The binder covers a patch of surface loops on the enamine deaminase RidA from Pseudomonadota, where hydrophobic side chains lie among polar and charged ones. The binder is a nanobody of 118 residues, and numbering runs sequentially along each chain rather than by an antibody scheme. All structures and outcomes are computed, and none is measured in the laboratory.

Target sequence: MRNIMIKRVLIPDILQPVSHYCHAVEANGIIWVSGLVGMNFDGTIPESTKDQFDIAMRDLNTCIEAAGGSSKDVVKVRVFLTNIDDRAIINPKRIEYFGDHKPASTLLEISALVDPRMKVEIEAEAVITK

Starting binder: QVQLQESGGGLVQAGGSLRLSCAASAAIPSFNFYGWYRQAPGKERAAAAAANSDGTTAAADSVKGRFTISRDNAKNTVYLQMNSLKPEDTAVYYCAAIILGPGITFYWGQGTQVTVSS

In silico complex, binder last:
């Protein structure tokens, strides 16, 4: 019948992958977004966790839209912090972005991200709705 | 300590072509990613075209089909072929490379001016 098409998304205007991955994958209405960090496409990275998370969420939205979804379609997020106390700092941006469309969520502290200046990383999954 | 040097910019008529070159002081295969970025007057720097080490390329929607990134490993040089140029392509063009070590390091060229007259 129909073959499932896999769309691999690479977005020039966000931080480019430094390893063997793309920014997002879409198949059969499901979107998987790679872990996004608080570094701009040009390598600039703000000091604060709040500003890093604003960048990560901006890039998340860019990936979701490029794959054919929107913020209401996000069903799962995983948030990785280098300091668990930063949960309170990033929570307002989560509320702003998701509103009433609350995704399933995992949030935890980790020992390191790929660059020592990085304080937060988020990955997401979405299901495209009409 | 990688150095990147752009060349090939200049003045060109709309509809014309230019090829930018970026000579690197280190072997291109050592880069995890490389690309061409541009900054128009009064605008933020934006991606034009990029490639990762596996040869996968991406281009901004505004230049897709018109700009092509390539490399010559023997000459340690990255190229941007720009065809069907438009006045809105007027910008300073920068070559950039990314190397992942203990963290992510960006290397930037000094830029080359491209001016497209109508």
């Amino acid at each position: 019948m129909r073959n499932i098409m896999i769309k691999r998304v690479l977005i020039p205007d966000i931080l480019q992958p430094v390893s063997h991955y793309c920014h997002a994958v879409e198949a059969n209405g499901i979107i998987w977004v790679s872990g996004l960090v608080g570094m701009n496409f040009d390598g600039t990275i703000p000091e604060s966790t709040k500003d890093q998370f604003d960048i990560a969420m901006r890039d998340l939205n860019t990936c979701i839209e490029a794959a054919g979804g929107s913020s209401k379609d996000v069903v799962k997020v995983r948030v990785f912090l280098t300091n668990i106390d930063d949960r309170a700092i990033i929570n307002p941006k989560r509320i702003e972005y998701f509103g009433d469309h609350k995704p399933a969520s995992t949030l935890l502290e980790i020992s390191a991200l790929v660059d020592p200046r990085m304080k937060v990383e988020i990955e997401a999954e979405a299901v495209i709705t009409k | 300590q990688v150095q990147l040097q752009e060349s090939g910019g200049g003045l060109v008529q709309a509809g014309g072509s230019l090829r930018l070159s970026c000579a690197a002081s280190a072997a291109i295969p050592s880069f995890n990613f490389y690309g061409w970025y541009r900054q128009a007057p009064g605008k933020e720097r934006a991606a034009a075209a990029a490639a990762n080490s596996d040869g996968t390329t991406a281009a901004a929607d505004s230049v897709k089909g018109r700009f092509t990134i390539s490399r010559d490993n023997a000459k340690n040089t990255v190229y941007l072929q720009m065809n069907s140029l438009k006045p809105e392509d007027t910008a300073v063009y920068y070559c950039a490379a990314i190397i992942l070590g203990p963290g992510i390091t960006f290397y930037w060229g000094q830029g080359t001016q491209v001016t497209v007259s109508s």

In the starting model, CDR1 and CDR2 face the target stretch from Leu10 to His20. CDR3 reaches target Leu15, Val18, Met39 to Gly43 and Val114 to Arg117, while the framework meets target Pro12, Asp13, Phe41 and Asp42. Every substitution is in the binder, and each trial is compared with the best design so far, called the parent.

The first trial combines Pro29Ser, Ala58Thr and Ile98Leu. Pro29 has no steady contact, Ala58 rests on target Leu10 and Pro12, and Ile98 grazes target Gln16 and Val18. With these substitutions, recognition of the target is predicted to improve, and the variant becomes the parent. Ser29 stays off the target, Thr58 keeps only Leu10, and Leu98 packs against Val18. Binder Asn52 gains a hydrogen bond to the backbone of target Pro17. The closer fit along this loop may help, but no single substitution can be credited.

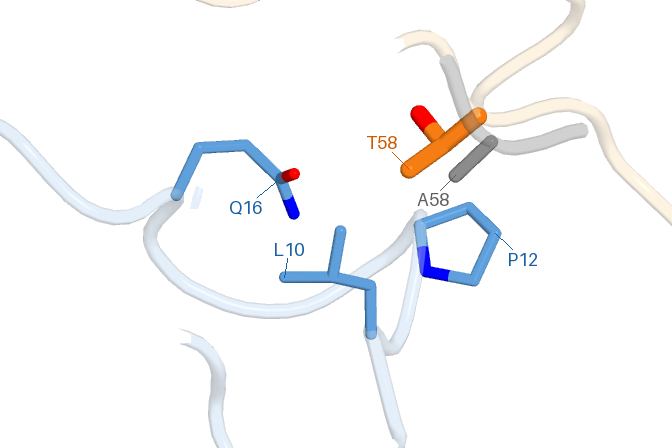
Ala58Thr beside target Leu10, Pro12 and Gln16, with the old side chain gray, the new one orange and target residues blue. Dashes in these pictures mark polar contacts in a single prediction; some don't hold up in repeat predictions, and the text doesn't count them.

Trial 2 makes Asp54Gln and Thr58Asn. Asp54 lies against target His20 and hydrogen-bonds to it, while Thr58 touches target Leu10. If this pair is engineered in, the target is expected to find the binder a looser partner, so the parent stays. Gln54 keeps both interactions, and Asn58 adds target Pro12 and a hydrogen bond to Gln16, although binder Asn52 loses its bond. Removing the negative charge beside the histidine may matter, but the contacts give no clear cause.

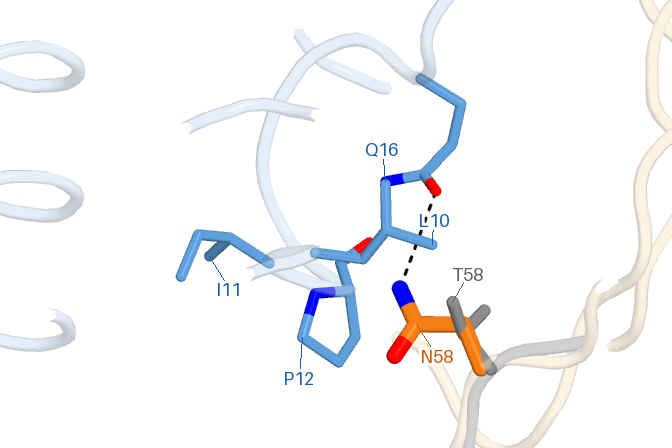
Thr58Asn with target Leu10, Ile11, Pro12 and Gln16.

Trial 3 pairs Asp54Gln, again at the His20 contact, with Ile104Pro. Ile104 sits against target Val18 and Met39, and its backbone hydrogen-bonds to target Asp115 and Arg117. Predicted affinity is far lower than the parent's, and the variant is dropped. It cannot be placed reliably on the target. Proline has no amide hydrogen and restricts the backbone, so it plausibly disrupts those bonds.

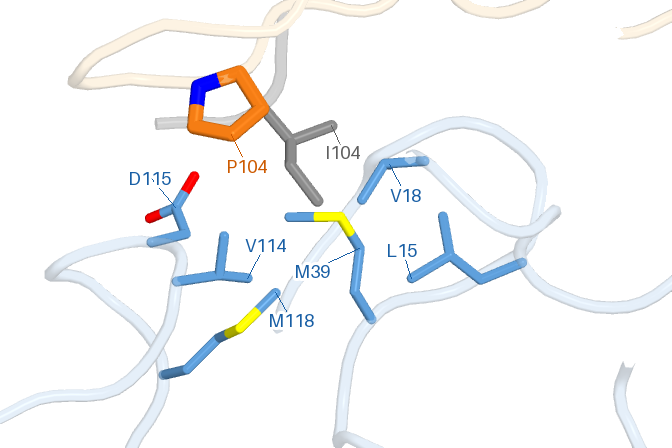
Ile104Pro laid onto the parent's pose, with target Leu15, Val18, Met39, Val114, Asp115 and Met118.

Trial 4 joins Asp54Gln to Gly103Phe and Phe106Lys. Gly103 skims target Val114, Asp115 and Pro116, and Phe106 lies against target Leu15, Phe41, Asp42 and Gly43. This mutant should, by prediction, bind far less avidly than the parent, and it is set aside. Its binding mode is uncertain. A ring in place of glycine may distort CDR3, and lysine may suit the partly hydrophobic site poorly despite the nearby Asp42.

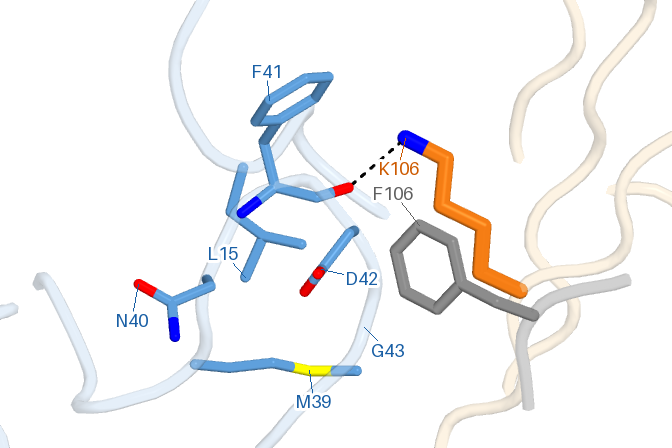
Phe106Lys with target Leu15 and the loop from Met39 to Gly43.

Trial 5 makes Ala59Val and the reversal Leu98Ile. Ala59 only brushes target Pro12, and Leu98 contacts target Val18. Should both be made, recognition is predicted to continue essentially unaltered, and the parent is kept. Val59 has no lasting contact, Ile98 still meets Val18, and binder Ile104 shifts from Val18 to Val114. Leucine at 98 therefore seems unlikely to explain the first trial's gain alone.

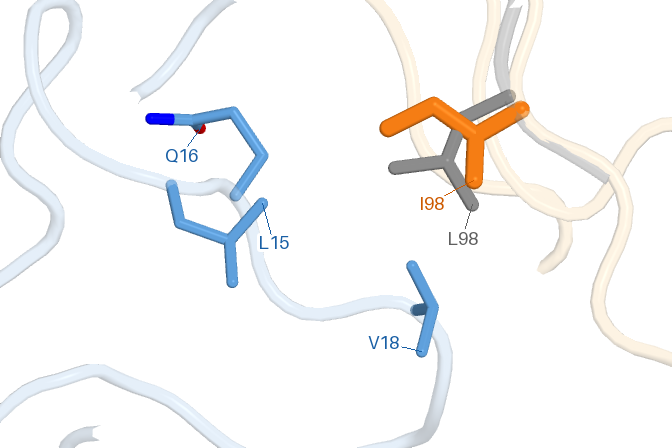
Leu98Ile with target Leu15, Gln16 and Val18.

Trial 6 introduces Leu100Ile, Pro102His and Phe106Leu. Leu100 bridges target Val18 and Val114, Pro102 grazes target Val114 and Pro116, and Phe106 spans target Leu15 and Phe41 to Gly43. The target is expected to find this variant a much looser partner, and it is not kept. Ile100 loses Val114, His102 settles on Pro116, and Leu106 retains only Asp42 and Gly43. Branching near the backbone at 100, or the loss of a rigid proline, may reshape the loop.

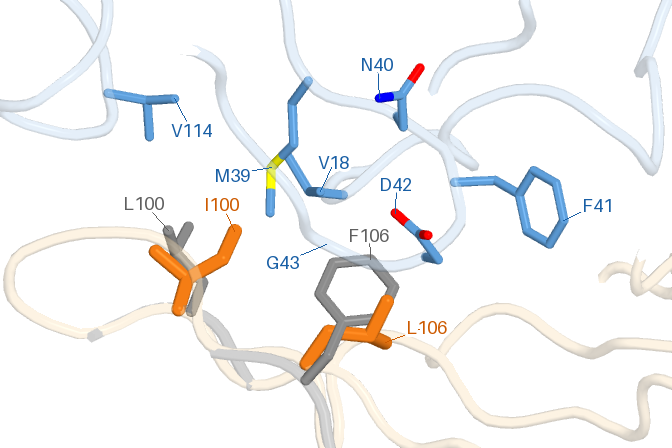
Phe106Leu and Leu100Ile with target Val18, Met39 to Gly43 and Val114.

Trial 7 tests Asn32Tyr, Phe33Ile and Asn52His. Asn32 and Asn52 hydrogen-bond to the backbone of target Val18 and Pro17 respectively, and Phe33 leans on target Gln16. Computed affinity is far lower, so the parent remains. Tyr32 touches Val18 and Ser19 and bonds to the Ser19 backbone, Ile33 keeps Gln16, and His52 meets Pro17 and bonds to Gln16. Two rings may crowd this loop, with their new bonds failing to compensate.

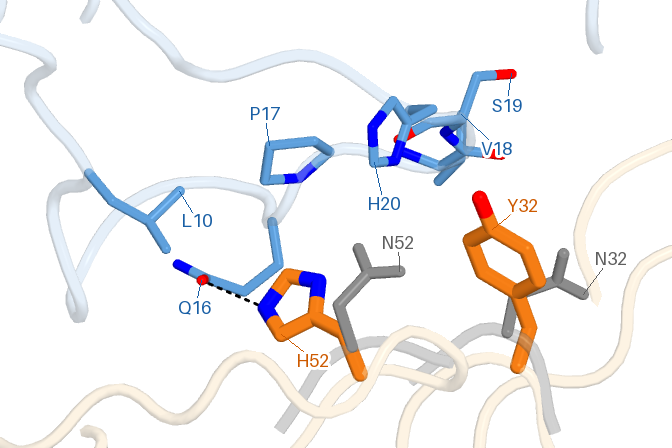
Asn32Tyr and Asn52His with target Leu10 and Gln16 to His20.

Trial 8 combines Phe33Trp, Leu98Met and Pro102Leu. The original residues touch target Gln16, Val18 and, faintly, Val114 and Pro116, in that order. The mutant is predicted to bind about as avidly as the parent and does not replace it. Trp33 adds target Leu10, Met98 adds Gln16, and Leu102 remains peripheral, while binder Asn52 loses its bond and Asp54 its packing against His20. Gains and losses may cancel, and proline at 102 appears dispensable.

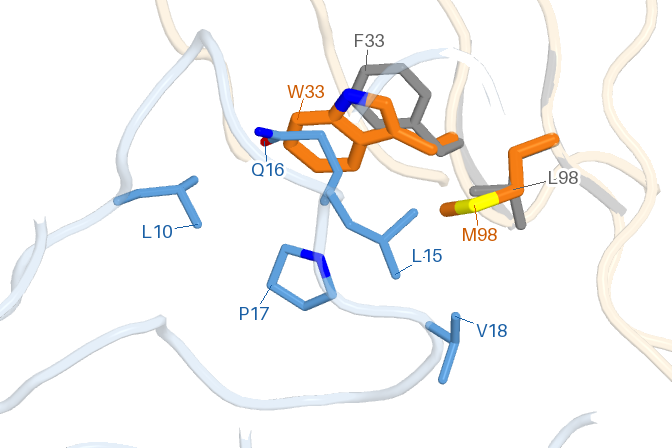
Leu98Met and Phe33Trp with target Leu10 and Leu15 to Val18.

Trial 9 makes Asn32Tyr, Thr58Tyr and Gly103Arg. Asn32 bonds to the target Val18 backbone, Thr58 rests on target Leu10, and Gly103 skirts target Val114 to Pro116. With these in place, recognition is predicted to deteriorate sharply, and the variant is discarded. Tyr32 touches Val18 without the bond, while Tyr58 covers Leu10, Pro12 and Gln16 and bonds to the last. Arg103 lies along Asp115 to Arg117, close to that arginine's positive charge, so repulsion may contribute.

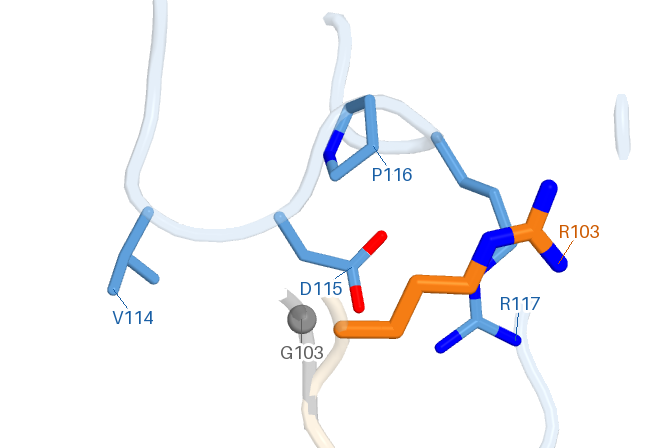
Gly103Arg with target Val114, Asp115, Pro116 and Arg117.

Trial 10 makes Phe33Ala and Phe106Val. Phe33 contacts target Gln16, and Phe106 contacts target Leu15, Phe41, Asp42 and Gly43. The target is expected to find this binder a tighter partner, and it becomes the new parent. Ala33 only grazes Gln16 and Pro17, and Val106 keeps Asp42 and Gly43. Elsewhere, binder Ala47 packs against target Asp13, Ala50 reaches Gln16, and Thr58 bonds to the Leu10 backbone, while Asn52 loses its bond. Removing the two rings together may let the nanobody seat more closely.

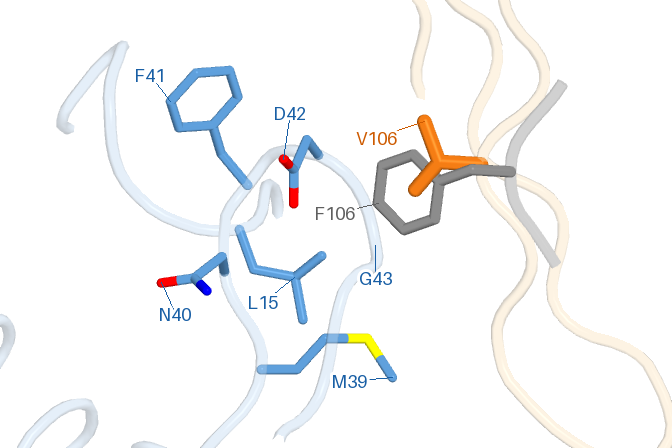
Phe106Val with target Leu15 and Met39 to Gly43.

Trial 11 introduces Asn52Ala, Asp54Thr and Ile104Tyr. Asn52 now makes only glancing contacts, Asp54 bonds to target His20, and Ile104 nestles among target Leu15, Val18, Met39 and Val114. Predicted affinity is lower than the parent's, and the variant is dropped. Ala52 meets target Pro17, and Tyr104 keeps the isoleucine's contacts and backbone bonds while adding Met118. Thr54 touches His20 without a hydrogen bond, a possible source of the decline.

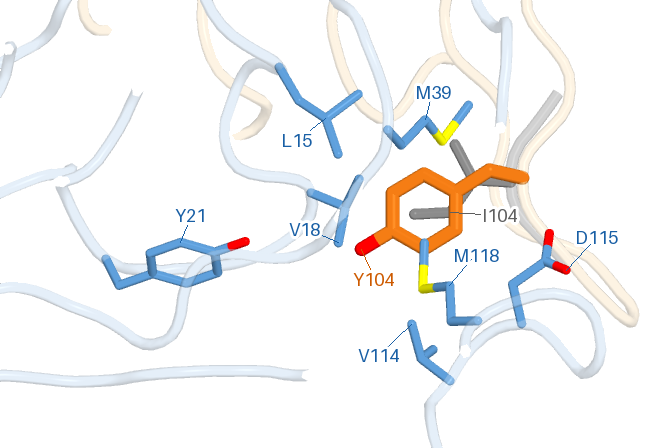
Ile104Tyr with target Leu15, Val18, Tyr21, Met39, Val114, Asp115 and Met118.

Trial 12 tests Ala33Arg, Asp54Glu and Leu100Phe. Ala33 lies lightly on target Gln16 and Pro17, Asp54 bonds to target His20, and Leu100 joins target Val18 and Val114. This mutant is expected to bind far less avidly, so the parent stands. Arg33 packs against Gln16 and Phe100 keeps both valines, but Glu54 scarcely contacts His20, suggesting that charge alone is insufficient. Binder Ala47 and Ala50 lose their recent contacts, perhaps because the added bulk undoes the closer seating.

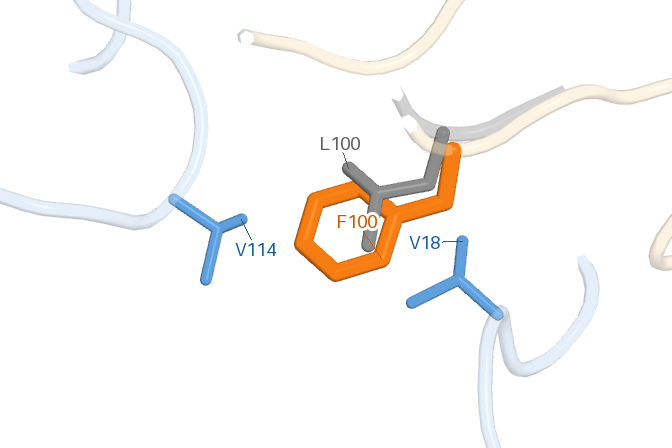
Leu100Phe with target Val18 and Val114.

Trial 13 makes Asn32Val and Leu98Thr. Asn32 touches target Val18 and bonds to its backbone, while Leu98 covers target Leu15, Gln16 and Val18. Should the pair be introduced, predicted recognition stays much the same, and the parent is retained. Val32 packs against Val18 without the bond, Thr98 hardly reaches the target, and binder Leu100 loses both valines. The contacts do not explain this tolerance, but the Asn32 bond appears inessential.

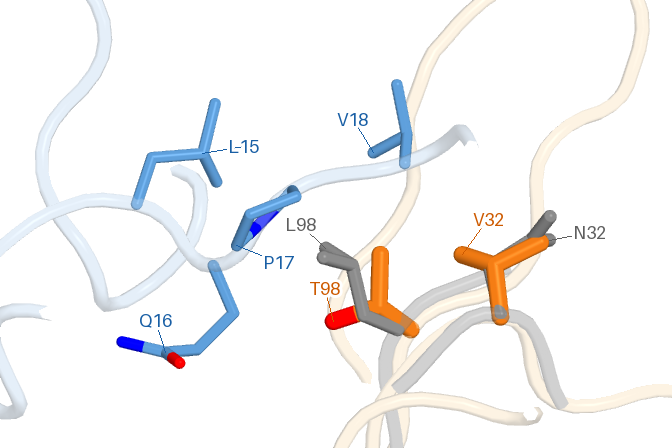
Leu98Thr and Asn32Val with target Leu15, Gln16, Pro17 and Val18.

Trial 14 combines Asn32Lys, Thr58Arg and Pro102Arg. Asn32 engages target Val18, Thr58 bonds to the target Leu10 backbone and touches Leu10 and Pro12, and Pro102 brushes target Val114 and Pro116. The target is predicted to find this a far looser partner, and it is not carried forward. No dependable binding arrangement emerges. Three long, positive side chains probably suit these largely nonpolar sites poorly.

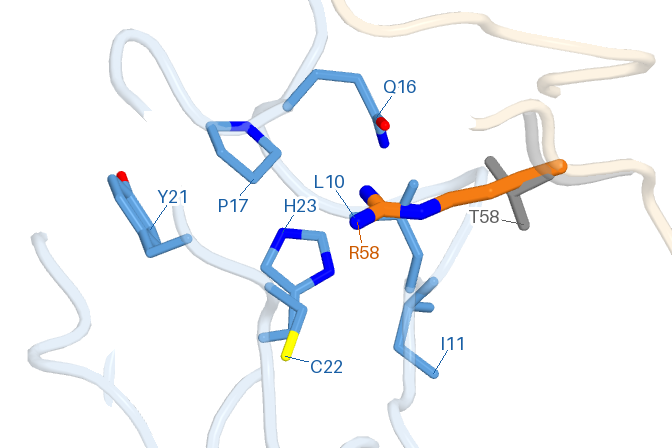
Thr58Arg laid onto the parent's pose, with target Leu10, Ile11, Gln16, Pro17 and Tyr21 to His23.

Trial 15 pairs Leu98Gln with Ile104Val. Leu98 contacts target Leu15, Gln16 and Val18, and Ile104 contacts target Leu15, Val18, Met39 and Val114. Computed affinity is similar to that of the parent, which is kept. Gln98 bonds to the Gln16 backbone, and the backbone bond from binder Asn32 moves from target Val18 to Pro17. Val104 packs only against Met39 but preserves its bonds to target Asp115 and Arg117, which may matter more than side-chain size.

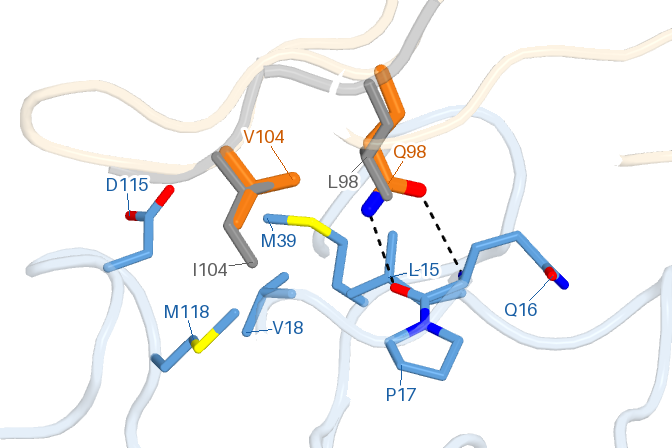
Ile104Val and Leu98Gln with target Leu15 to Val18, Met39, Asp115 and Met118.

Trial 16 makes Asp54Ser, Leu100Ile and Gly103Asn. Asp54 bonds to target His20, Leu100 spans target Val18 and Val114, and Gly103 skims target Val114 to Pro116. The mutant should bind less avidly in the model, and it is set aside. Ser54 gives up the hydrogen bond, Ile100 again loses Val114, and Asn103 meets Asp115 and Arg117. The lost bond or an altered CDR3 shape could be responsible.

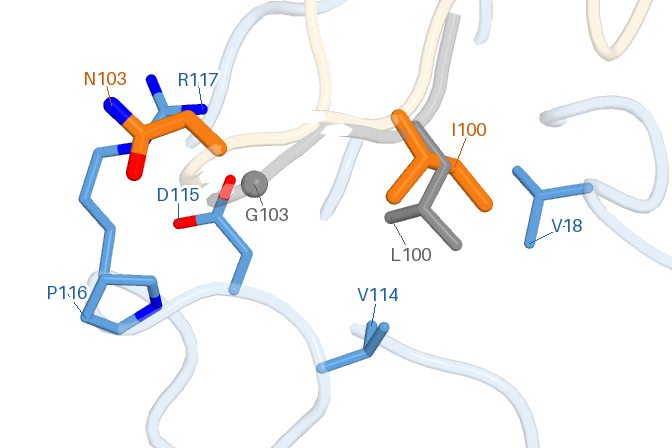
Gly103Asn and Leu100Ile with target Val18 and Val114 to Arg117.

Trial 17 introduces Ala50Thr, Ile104Gln and Val106His. Ala50 touches target Gln16, Ile104 occupies the hydrophobic site around target Met39, and Val106 rests on target Asp42 and Gly43. With these substitutions, recognition is predicted to deteriorate greatly, and the parent stays. The variant has no trustworthy position on the target. Placing polar glutamine among nonpolar side chains is a likely cost, and the larger residues at 50 and 106 may add crowding.

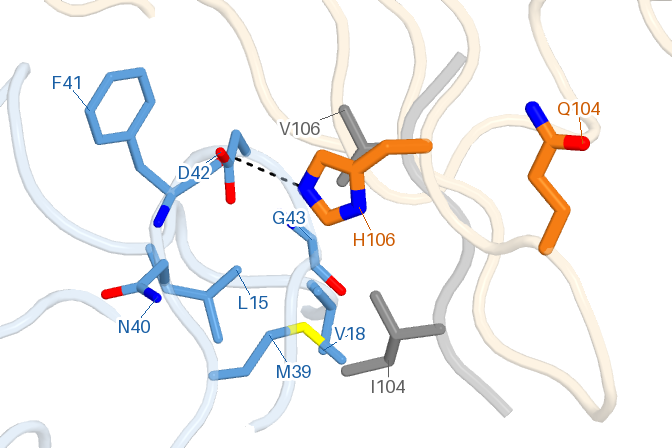
Val106His and Ile104Gln with target Leu15, Val18 and Met39 to Gly43.

The best design overall comes from trial 10 and carries Pro29Ser, Phe33Ala, Ala58Thr, Ile98Leu and Phe106Val. It is predicted to bind far better than the starting nanobody, and its interface is modelled with confidence.

Final binder: QVQLQESGGGLVQAGGSLRLSCAASAAISSFNAYGWYRQAPGKERAAAAAANSDGTTTAADSVKGRFTISRDNAKNTVYLQMNSLKPEDTAVYYCAALILGPGITVYWGQGTQVTVSS

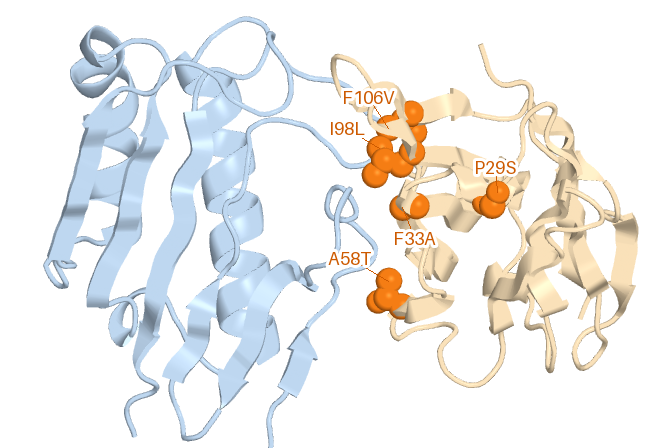
The final complex, with the target pale blue, the binder pale orange and the side chains that differ from the start as orange spheres.

Because every trial changes several residues, preferences at single positions remain inferences. The predictions favor a hydrophobic CDR3 against target Leu15, Val18, Met39 and Val114, with leucine at 100 and isoleucine or valine at 104, whose backbone bonds to target Asp115 and Arg117. They favor glycine at 103, aspartate at 54 facing target His20, and threonine at 58 beside target Leu10 and Pro12. Alanine at 33 and valine at 106 are favored as a pair. Framework Tyr37, Ala47 and Trp108, never varied, complete the interface at target Pro12, Asp13, Phe41 and Asp42.

Position 98 tolerates varied side chains, and position 32 accepts asparagine or valine. The predictions disfavor variants with proline or glutamine at 104, tyrosine at 32 or 58, any tested replacement of Asp54, Leu100 or Gly103, or added lysine or arginine at the interface. Overall, they favor compact side chains that let the backbones meet over larger ones that merely add contacts.